The target is the ImmA/IrrE family metallo-endopeptidase from Tomitella fengzijianii.

Target sequence: MRVRIEVVDPGPGRLGSYSHRRRTIRLRPGMNRRQARSVLAHELAHAHRGDEPTGSGWMDLRAEREADRLAAEYLIEADEVRIAEVAYGPNWPAIAYELEVSDHLLAVWRAERRRKVTCG

Starting antibody Fv, numbered sequentially along each chain: VH: QVQLVQSGAEVKKPGASVKVSCKASGYTFTKSDIVWVRQAPGQGLEWMGDLLPFLDMAFYSENFKGRVTMTRDTSTSTVYMELSSLRSEDTAVYYCARRRAGRSPLTHWGQGTLVTVSS VL: DIQMTQSPSSLSASVGDRVTITCQASQDIYNRLSWYQQKPGKAPKLLIYYAKLLQDGVPSRFSGSGSGQDYTLTISSLQPEDFATYYCLQTNDDVLTFGQGTKLEIK

In silico complex, binder last:
């Protein structure tokens, strides 16, 4: 899939946005590495899914949750979490900082891992 | 196996530009960052900046900001570093290095590219 | 920027000696420190990461220790192939900072 990425104001209160009609991601200028990585992964997940705002709060919230799940899956590898945990213990904010992902995406990743373990 | 293979040595005059390539193989190109480090003769290692191929974004050392541009070509798994307005003190070996994820160490290094700036 | 002060800048030692090299950061770097070995004409090689974890394929005579601002690389029994220049690197910040290096020479 071909997506354009522009470093411009994505709109008020946002760090990033995706328009499926335009195949364009917008990223707020001046983000640090951790923010840029997490925000872009989330917007690329929307692009992969082909998401557009629906105007339905419930449907849009579901799309956001699925985008988070995909972003976490792309950015976070189990063996790298394990190595970081050896270094820092179960200090999840320190691990999220180490992996250059948001605390939120690491929490999403951890929740998905617990679900998979209980299914097994 | 992971490999980073850099372009060959270059001789440039002051005021010119140089563009060094770094071709990656043995891993998913967009899942690691590429760090550029240089070493002047007899001197230590100096960080120049990072390219995040996933984002197509670069973060530069203030010492090189305005003179350095880092780009990538995902179809060839190649990163480029271009340094402009060359001076004699830019004579150095230029390395690319793989940074697997996050704030991880520099696990794999290219062989280095000697750039000589002389009149 | 985080300053990394590496000591000593050079060191002479004999095969079999125990060698210690230190790095001091200007602030806490939370063990985001790695050690590299560089031989003349070669790229640096990773030895130690997260302050104390040994990279695969690196001999066990190399070890790392420390925390906070103060970190140490130790070679327990120096071998002929260990004569090289050693660098620390902090990766706590987006801005990366190397120590200035320690040249280890044969006595």
């Amino acid at each position: 899939m071909r997506v354009r990425i522009e470093v411009v104001d994505p709109g008020p209160g946002r760090l990033g946005s995706y328009s499926h009609r335009r195949r364009t991601i917008r990223l707020r200028p001046g983000m640090n590495r951790r923010q840029a990585r997490s925000v872009l992964a989330h917007e690329l997940a929307h692009a992969h899914r082909g998401d557009e705002p629906t105007g339905s709060g419930w449907m849009d919230l579901r799309a956001e949750r699925e985008a988070d799940r995909l972003a976490a899956e792309y950015l976070i590898e189990a063996d790298e979490v394990r190595i970081a945990e050896v270094a820092y213990g179960p200090n999840w904010p320190a691990i999220a900082y180490e992996l250059e992902v948001s605390d939120h995406l690491l929490a999403v990743w951890r929740a998905e891992r617990r679900r998979k373990v209980t299914c097994g | 196996q992971v490999q980073l293979v850099q372009s060959g040595a270059e001789v440039k005059k002051p005021g010119a530009s140089v563009k060094v390539s770094c071709k990656a193989s043995g891993y998913t190109f967009t899942k690691s960052d590429i760090v550029w480090v240089r070493q002047a003769p007899g001197q230590g290692l100096e960080w120049m900046g990072d390219l995040l191929p996933f984002l197509d974004m670069a973060f530069y050392s203030e010492n090189f900001k305005g003179r350095v541009t880092m780009t990538r070509d995902t179809s060839t798994s190649t990163v480029y570093m271009e340094l402009s307005s060359l001076r004699s003190e830019d004579t150095a070996v230029y390395y690319c290095a793989r940074r697997r994820a996050g704030r991880s160490p520099l696990t794999h290094w290219g062989q280095g590219t000697l750039v000589t700036v002389s009149s | 920027d985080i300053q990394m002060t590496q000591s000593p800048s050079s060191l002479s030692a004999s095969v079999g000696d125990r060698v210690t090299i230190t790095c001091q950061a200007s602030q806490d770097i939370y063990n985001r420190l790695s050690w590299y070995q560089q031989k003349p004409g070669k790229a640096p090689k990773l030895l130690i990461y997260y302050a104390k974890l040994l990279q695969d394929g690196v001999p066990s005579r190399f070890s790392g220790s420390g925390s906070g601002q103060d970190y140490t690389l130790t070679i327990s029994s120096l071998q002929p192939e260990d004569f090289a220049t050693y660098y620390c690197l902090q990766t706590n910040d987006d801005v990366l900072t190397f120590g200035q290096g320690t040249k280890l020479e044969i006595k």

All structures and effects on binding here are computed, not measured.

## Trial 1: VH F54D + VL D94Y

VH F54, in CDR-H2, packs against target L40, A41, L44 and Y74, while VL D94, in CDR-L3, lies against target R33 and near E100. Introducing F54D + D94Y sharply lowers predicted affinity, and the starting design remains the reference.

No reliable bound structure emerges. Putting a carboxylate on a hydrophobic patch is the likely problem, though the two mutations cannot be separated.

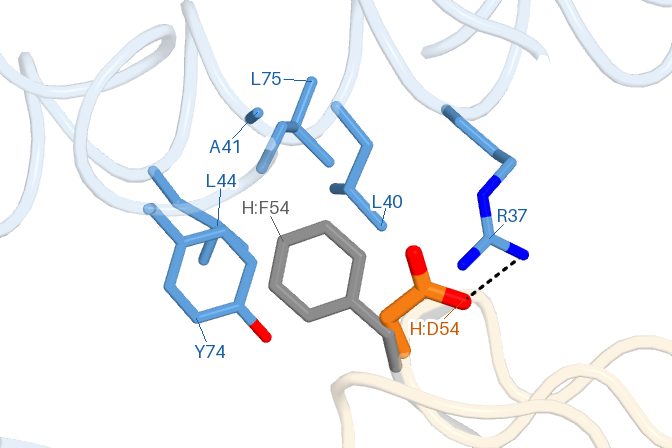
VH F54D beside target L40, A41, L44 and Y74, with the old side chain gray, the new one orange and target residues blue. These views use one predicted model apiece and draw its polar contacts as dashes; the text goes by what most predictions agree on, which may be fewer bonds.

## Trial 2: VH G102R

VH G102, in CDR-H3, just grazes target R33, E98, L99 and E100. G102R appears to impair modelled binding severely and is dropped.

The complex has no dependable placement. Although the nearby glutamates could suit arginine, there may be no room for it, or the loop may need a backbone shape that glycine allows.

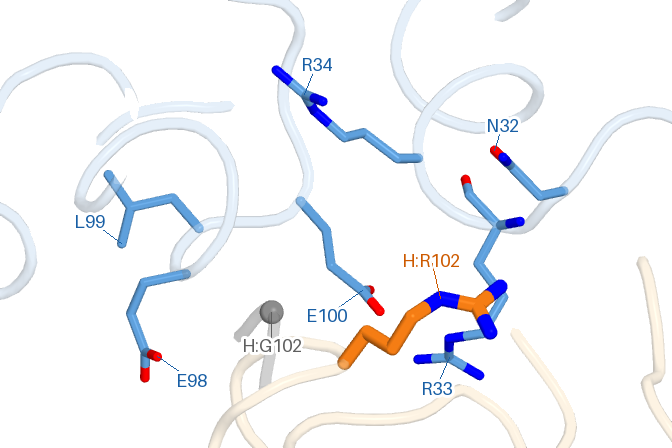
VH G102R laid onto the reference pose, near target R33, E98, L99 and E100.

## Trial 3: VH K31N

VH K31, in CDR-H1, packs on target Y74 and forms a salt bridge with E77. Predicted binding, given K31N, drops, so lysine stays.

Asparagine only brushes target E77. Being shorter and neutral, it probably replaces neither the charge pairing nor the packing of lysine's long stem.

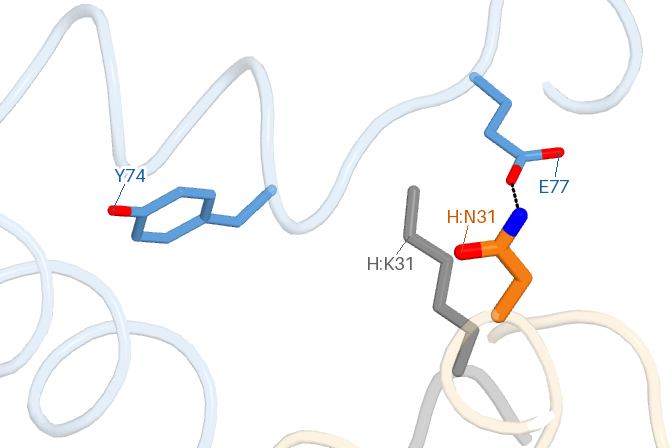
VH K31N with target Y74 and E77.

## Trial 4: VH A101Q

VH A101, in CDR-H3, rests against target E80. With A101Q, computed binding goes up, and this becomes the reference.

Glutamine packs on target R37 and hydrogen bonds to the L99 backbone, while VH F54 also picks up R37. The longer polar side chain seems to outweigh the loss of hydrogen bonds from VH R103 to target Y97 and from VL Y30 to target Y88.

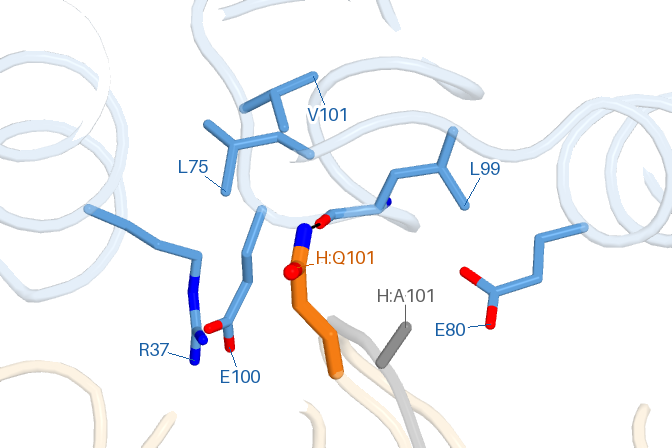
VH A101Q among target R37, L75, E80 and L99.

## Trial 5: VL Y50W

VL Y50, in CDR-L2, packs on target I83, A87 and E98 and hydrogen bonds to E98. Introducing Y50W lowers expected affinity, so it is discarded.

Tryptophan keeps those contacts and adds target A84, and VH R103 regains its bond to target Y97. However, VH L52 loses target R33, and VH F54 and Q101 lose target R37. The bigger ring may shift the Fv at the heavy chain's expense.

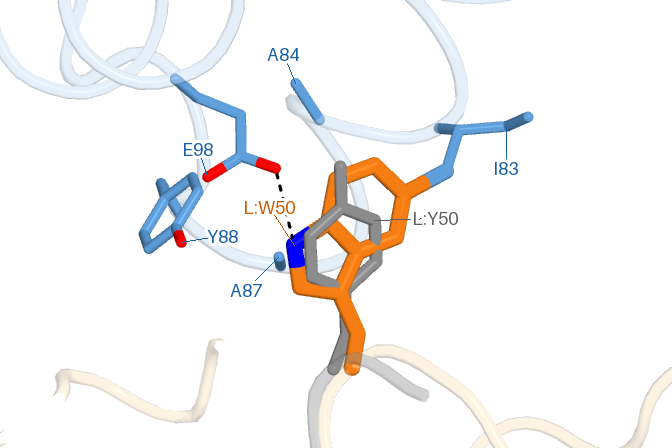
VL Y50W with target I83, A84, A87 and E98.

## Trial 6: VH G102H

In the current reference, VH G102 lightly touches target E98, L99 and E100. G102H appears to weaken predicted binding greatly, and glycine is kept.

No credible complex forms. Histidine is mostly neutral, so arginine's charge is unlikely to be the whole explanation at this position.

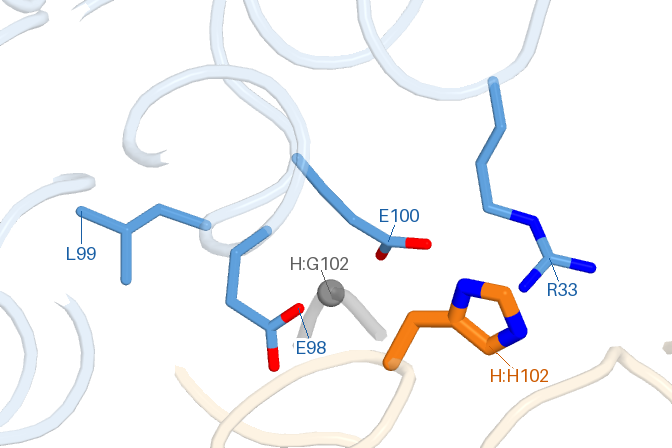
VH G102H near target R33, E98, L99 and E100.

## Trial 7: VL R32A

VL R32, in CDR-L1, packs on target Y88 and Y97, hydrogen bonds to Y88 and the A94 backbone, and pairs with E98. Modelled binding, given R32A, falls steeply, leaving the reference unchanged.

The binding mode becomes uncertain. A methyl group can supply none of arginine's reach, charge or hydrogen bonding, which suggests R32 is an anchor.

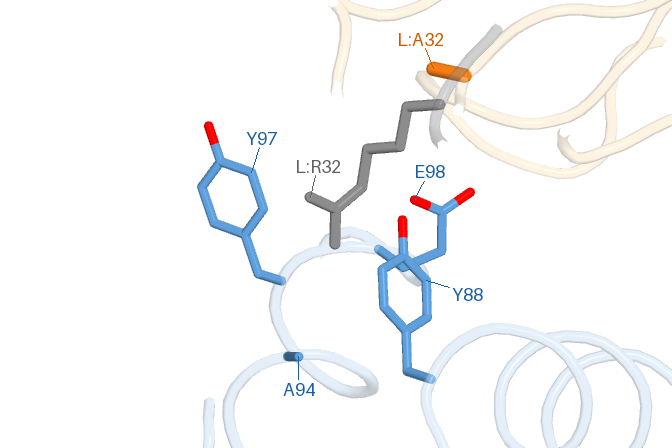
VL R32A with target Y88, A94, Y97 and E98.

## Trial 8: VH L52Q + VH R100Y

VH L52, in CDR-H2, packs on target R33, and VH R100, in CDR-H3, makes a salt bridge with target E80. With L52Q + R100Y, predicted binding goes down, and neither is kept.

Glutamine packs on target R37 instead, and tyrosine lies against target E80 and I83 with no salt bridge. Nearby, VH L55 and M57 gain packing, but VH F54 loses target R37 and L40. The missing charge pair or the rearranged CDR-H2 could be responsible.

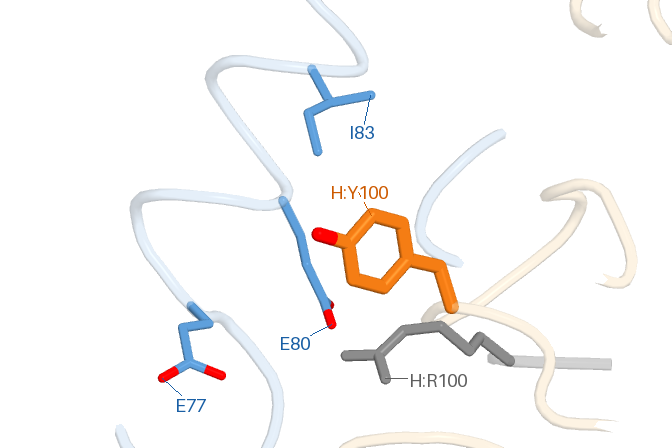
VH R100Y with target E77, E80 and I83.

## Trial 9: VH G102T

This mutation puts a small, branched side chain where VH G102 skims target E98, L99 and E100. Introducing G102T cuts computed affinity drastically, so the reference stands.

Again the Fv finds no convincing position. With threonine faring like arginine and histidine, tight space or a need for glycine's backbone freedom fits all three.

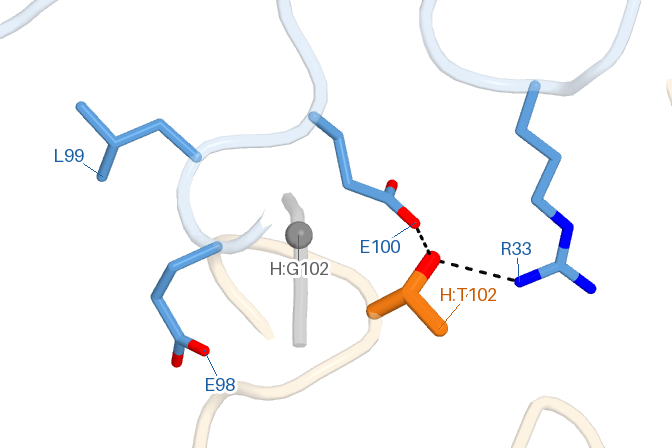
VH G102T near target R33, E98, L99 and E100.

## Trial 10: VH K31L

Besides pairing with target E77 and packing on Y74, VH K31 now hydrogen bonds to the Y74 backbone. K31L appears to impair predicted binding badly and is set aside.

Leucine only packs on target E77. CDR-H2 contacts shift too, with VH F54 losing target R37 and L40. Both leucine and asparagine remove the charge, and leucine may cost more because it also puts a nonpolar group against a carboxylate.

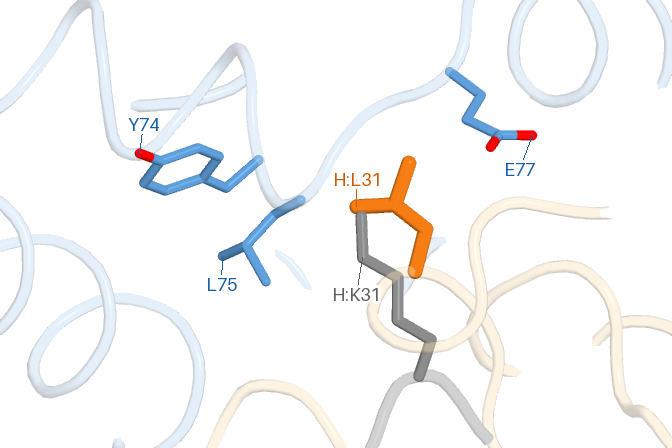
VH K31L with target Y74, L75 and E77.

## Trial 11: VL R32N + VL L53Y

VL R32 engages target Y88, A94, Y97 and E98, whereas VL L53, in CDR-L2, is only marginally in contact with target V86. Expected binding, given R32N + L53Y, drops sharply, and both are discarded.

There is no trustworthy structure to inspect. The alanine result makes losing R32 a plausible cause, but the effect of L53Y alone is unknown.

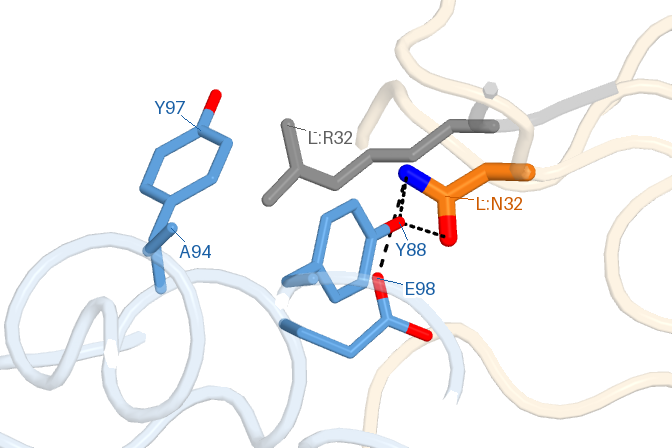
VL R32N with target Y88, A94, Y97 and E98.

## Trial 12: VH R100K

VH R100 packs against target E80 and forms a salt bridge with it. With R100K, modelled binding goes up, giving a new reference.

Lysine retains target E80 and also pairs with D79. Next door, VH Q101 gives up target R37 but packs on E80 and L99 and hydrogen bonds to the L75 backbone. The slimmer cation may let the loop settle better while preserving its charge.

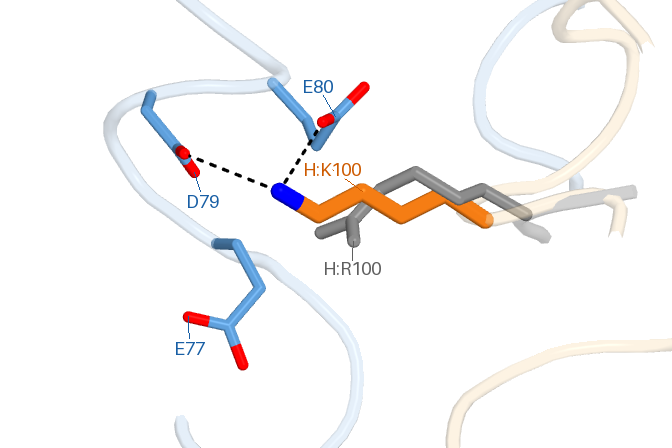
VH R100K with target E77, D79 and E80.

## Trial 13: VH L52I + VL Y49I

VH L52 packs on target R33, and the framework residue VL Y49 scarcely reaches target I83. Introducing L52I + Y49I raises predicted affinity, and both are carried into the reference.

VH I52 packs on both target R33 and R37, VL I49 remains peripheral, and VH Q101 loses its bond to the target L99 backbone. Better packing against the arginine stems is a reasonable explanation, but neither mutation is tested alone.

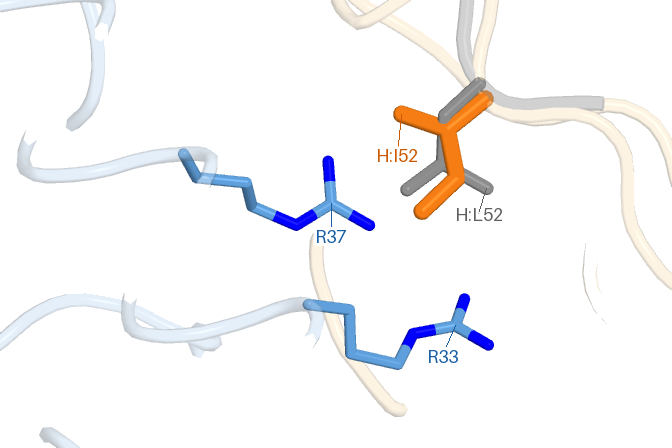
VH L52I with target R33 and R37.

## Trial 14: VH F54Y + VL I49T

VH F54 packs on target R37, L40, A41, L44 and Y74, while VL I49 grazes target I83. F54Y + I49T appears to weaken computed binding substantially, so the reference is retained.

Tyrosine loses target R37 and L40, and threonine makes no consistent contact. VL R32 also loses its bond to target A94, and VL L53 loses target V86. The hydroxyl may suit the hydrophobic patch poorly, though I49T could also disturb the light chain.

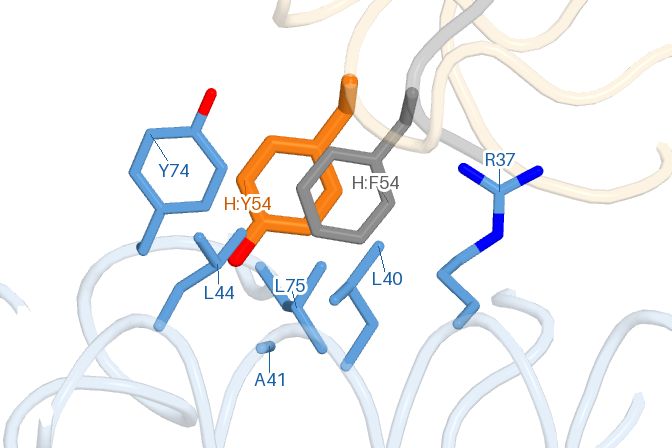
VH F54Y with target R37, L40, A41, L44 and Y74.

## The resulting design

The best design comes from trial 13 and carries VH L52I + R100K + A101Q and VL Y49I. It is predicted to bind far better than the start, with a confidently modelled interface.

Final sequence: VH: QVQLVQSGAEVKKPGASVKVSCKASGYTFTKSDIVWVRQAPGQGLEWMGDLIPFLDMAFYSENFKGRVTMTRDTSTSTVYMELSSLRSEDTAVYYCARRKQGRSPLTHWGQGTLVTVSS VL: DIQMTQSPSSLSASVGDRVTITCQASQDIYNRLSWYQQKPGKAPKLLIIYAKLLQDGVPSRFSGSGSGQDYTLTISSLQPEDFATYYCLQTNDDVLTFGQGTKLEIK

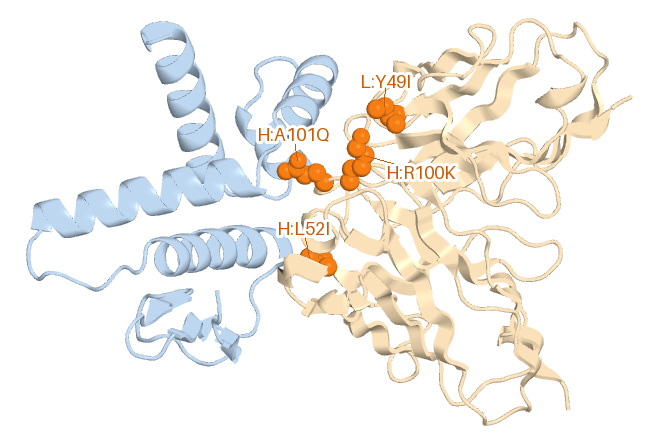
The final complex, with the target pale blue, the binder pale orange and side chains that differ from the start as orange spheres.

## What this target wants

The predictions favor positive side chains facing the target's glutamates: VH K31 at E77, VH K100 at E80 and VL R32 at E98, where arginine also packs on target Y88 and Y97. They favor glycine at VH 102 and glutamine at VH 101, which reaches the target L75 backbone.

On the target helix spanning R33 to L44, the preferred designs present nonpolar VH I52, F54 and L55, although the evidence at 52 and 54 comes from paired mutations. VH D33 and D50 pair with target R33, D33 also with R37, and VH R103 with target E100, but these positions and L55 are never varied. Against target I83, A87 and E98, tyrosine at VL 50 is favored over tryptophan.

The predictions argue against adding a side chain at VH 102, neutralizing VH 31 or shortening VL 32 and, more tentatively, against polar groups at VH 54 or losing the charge at VH 100.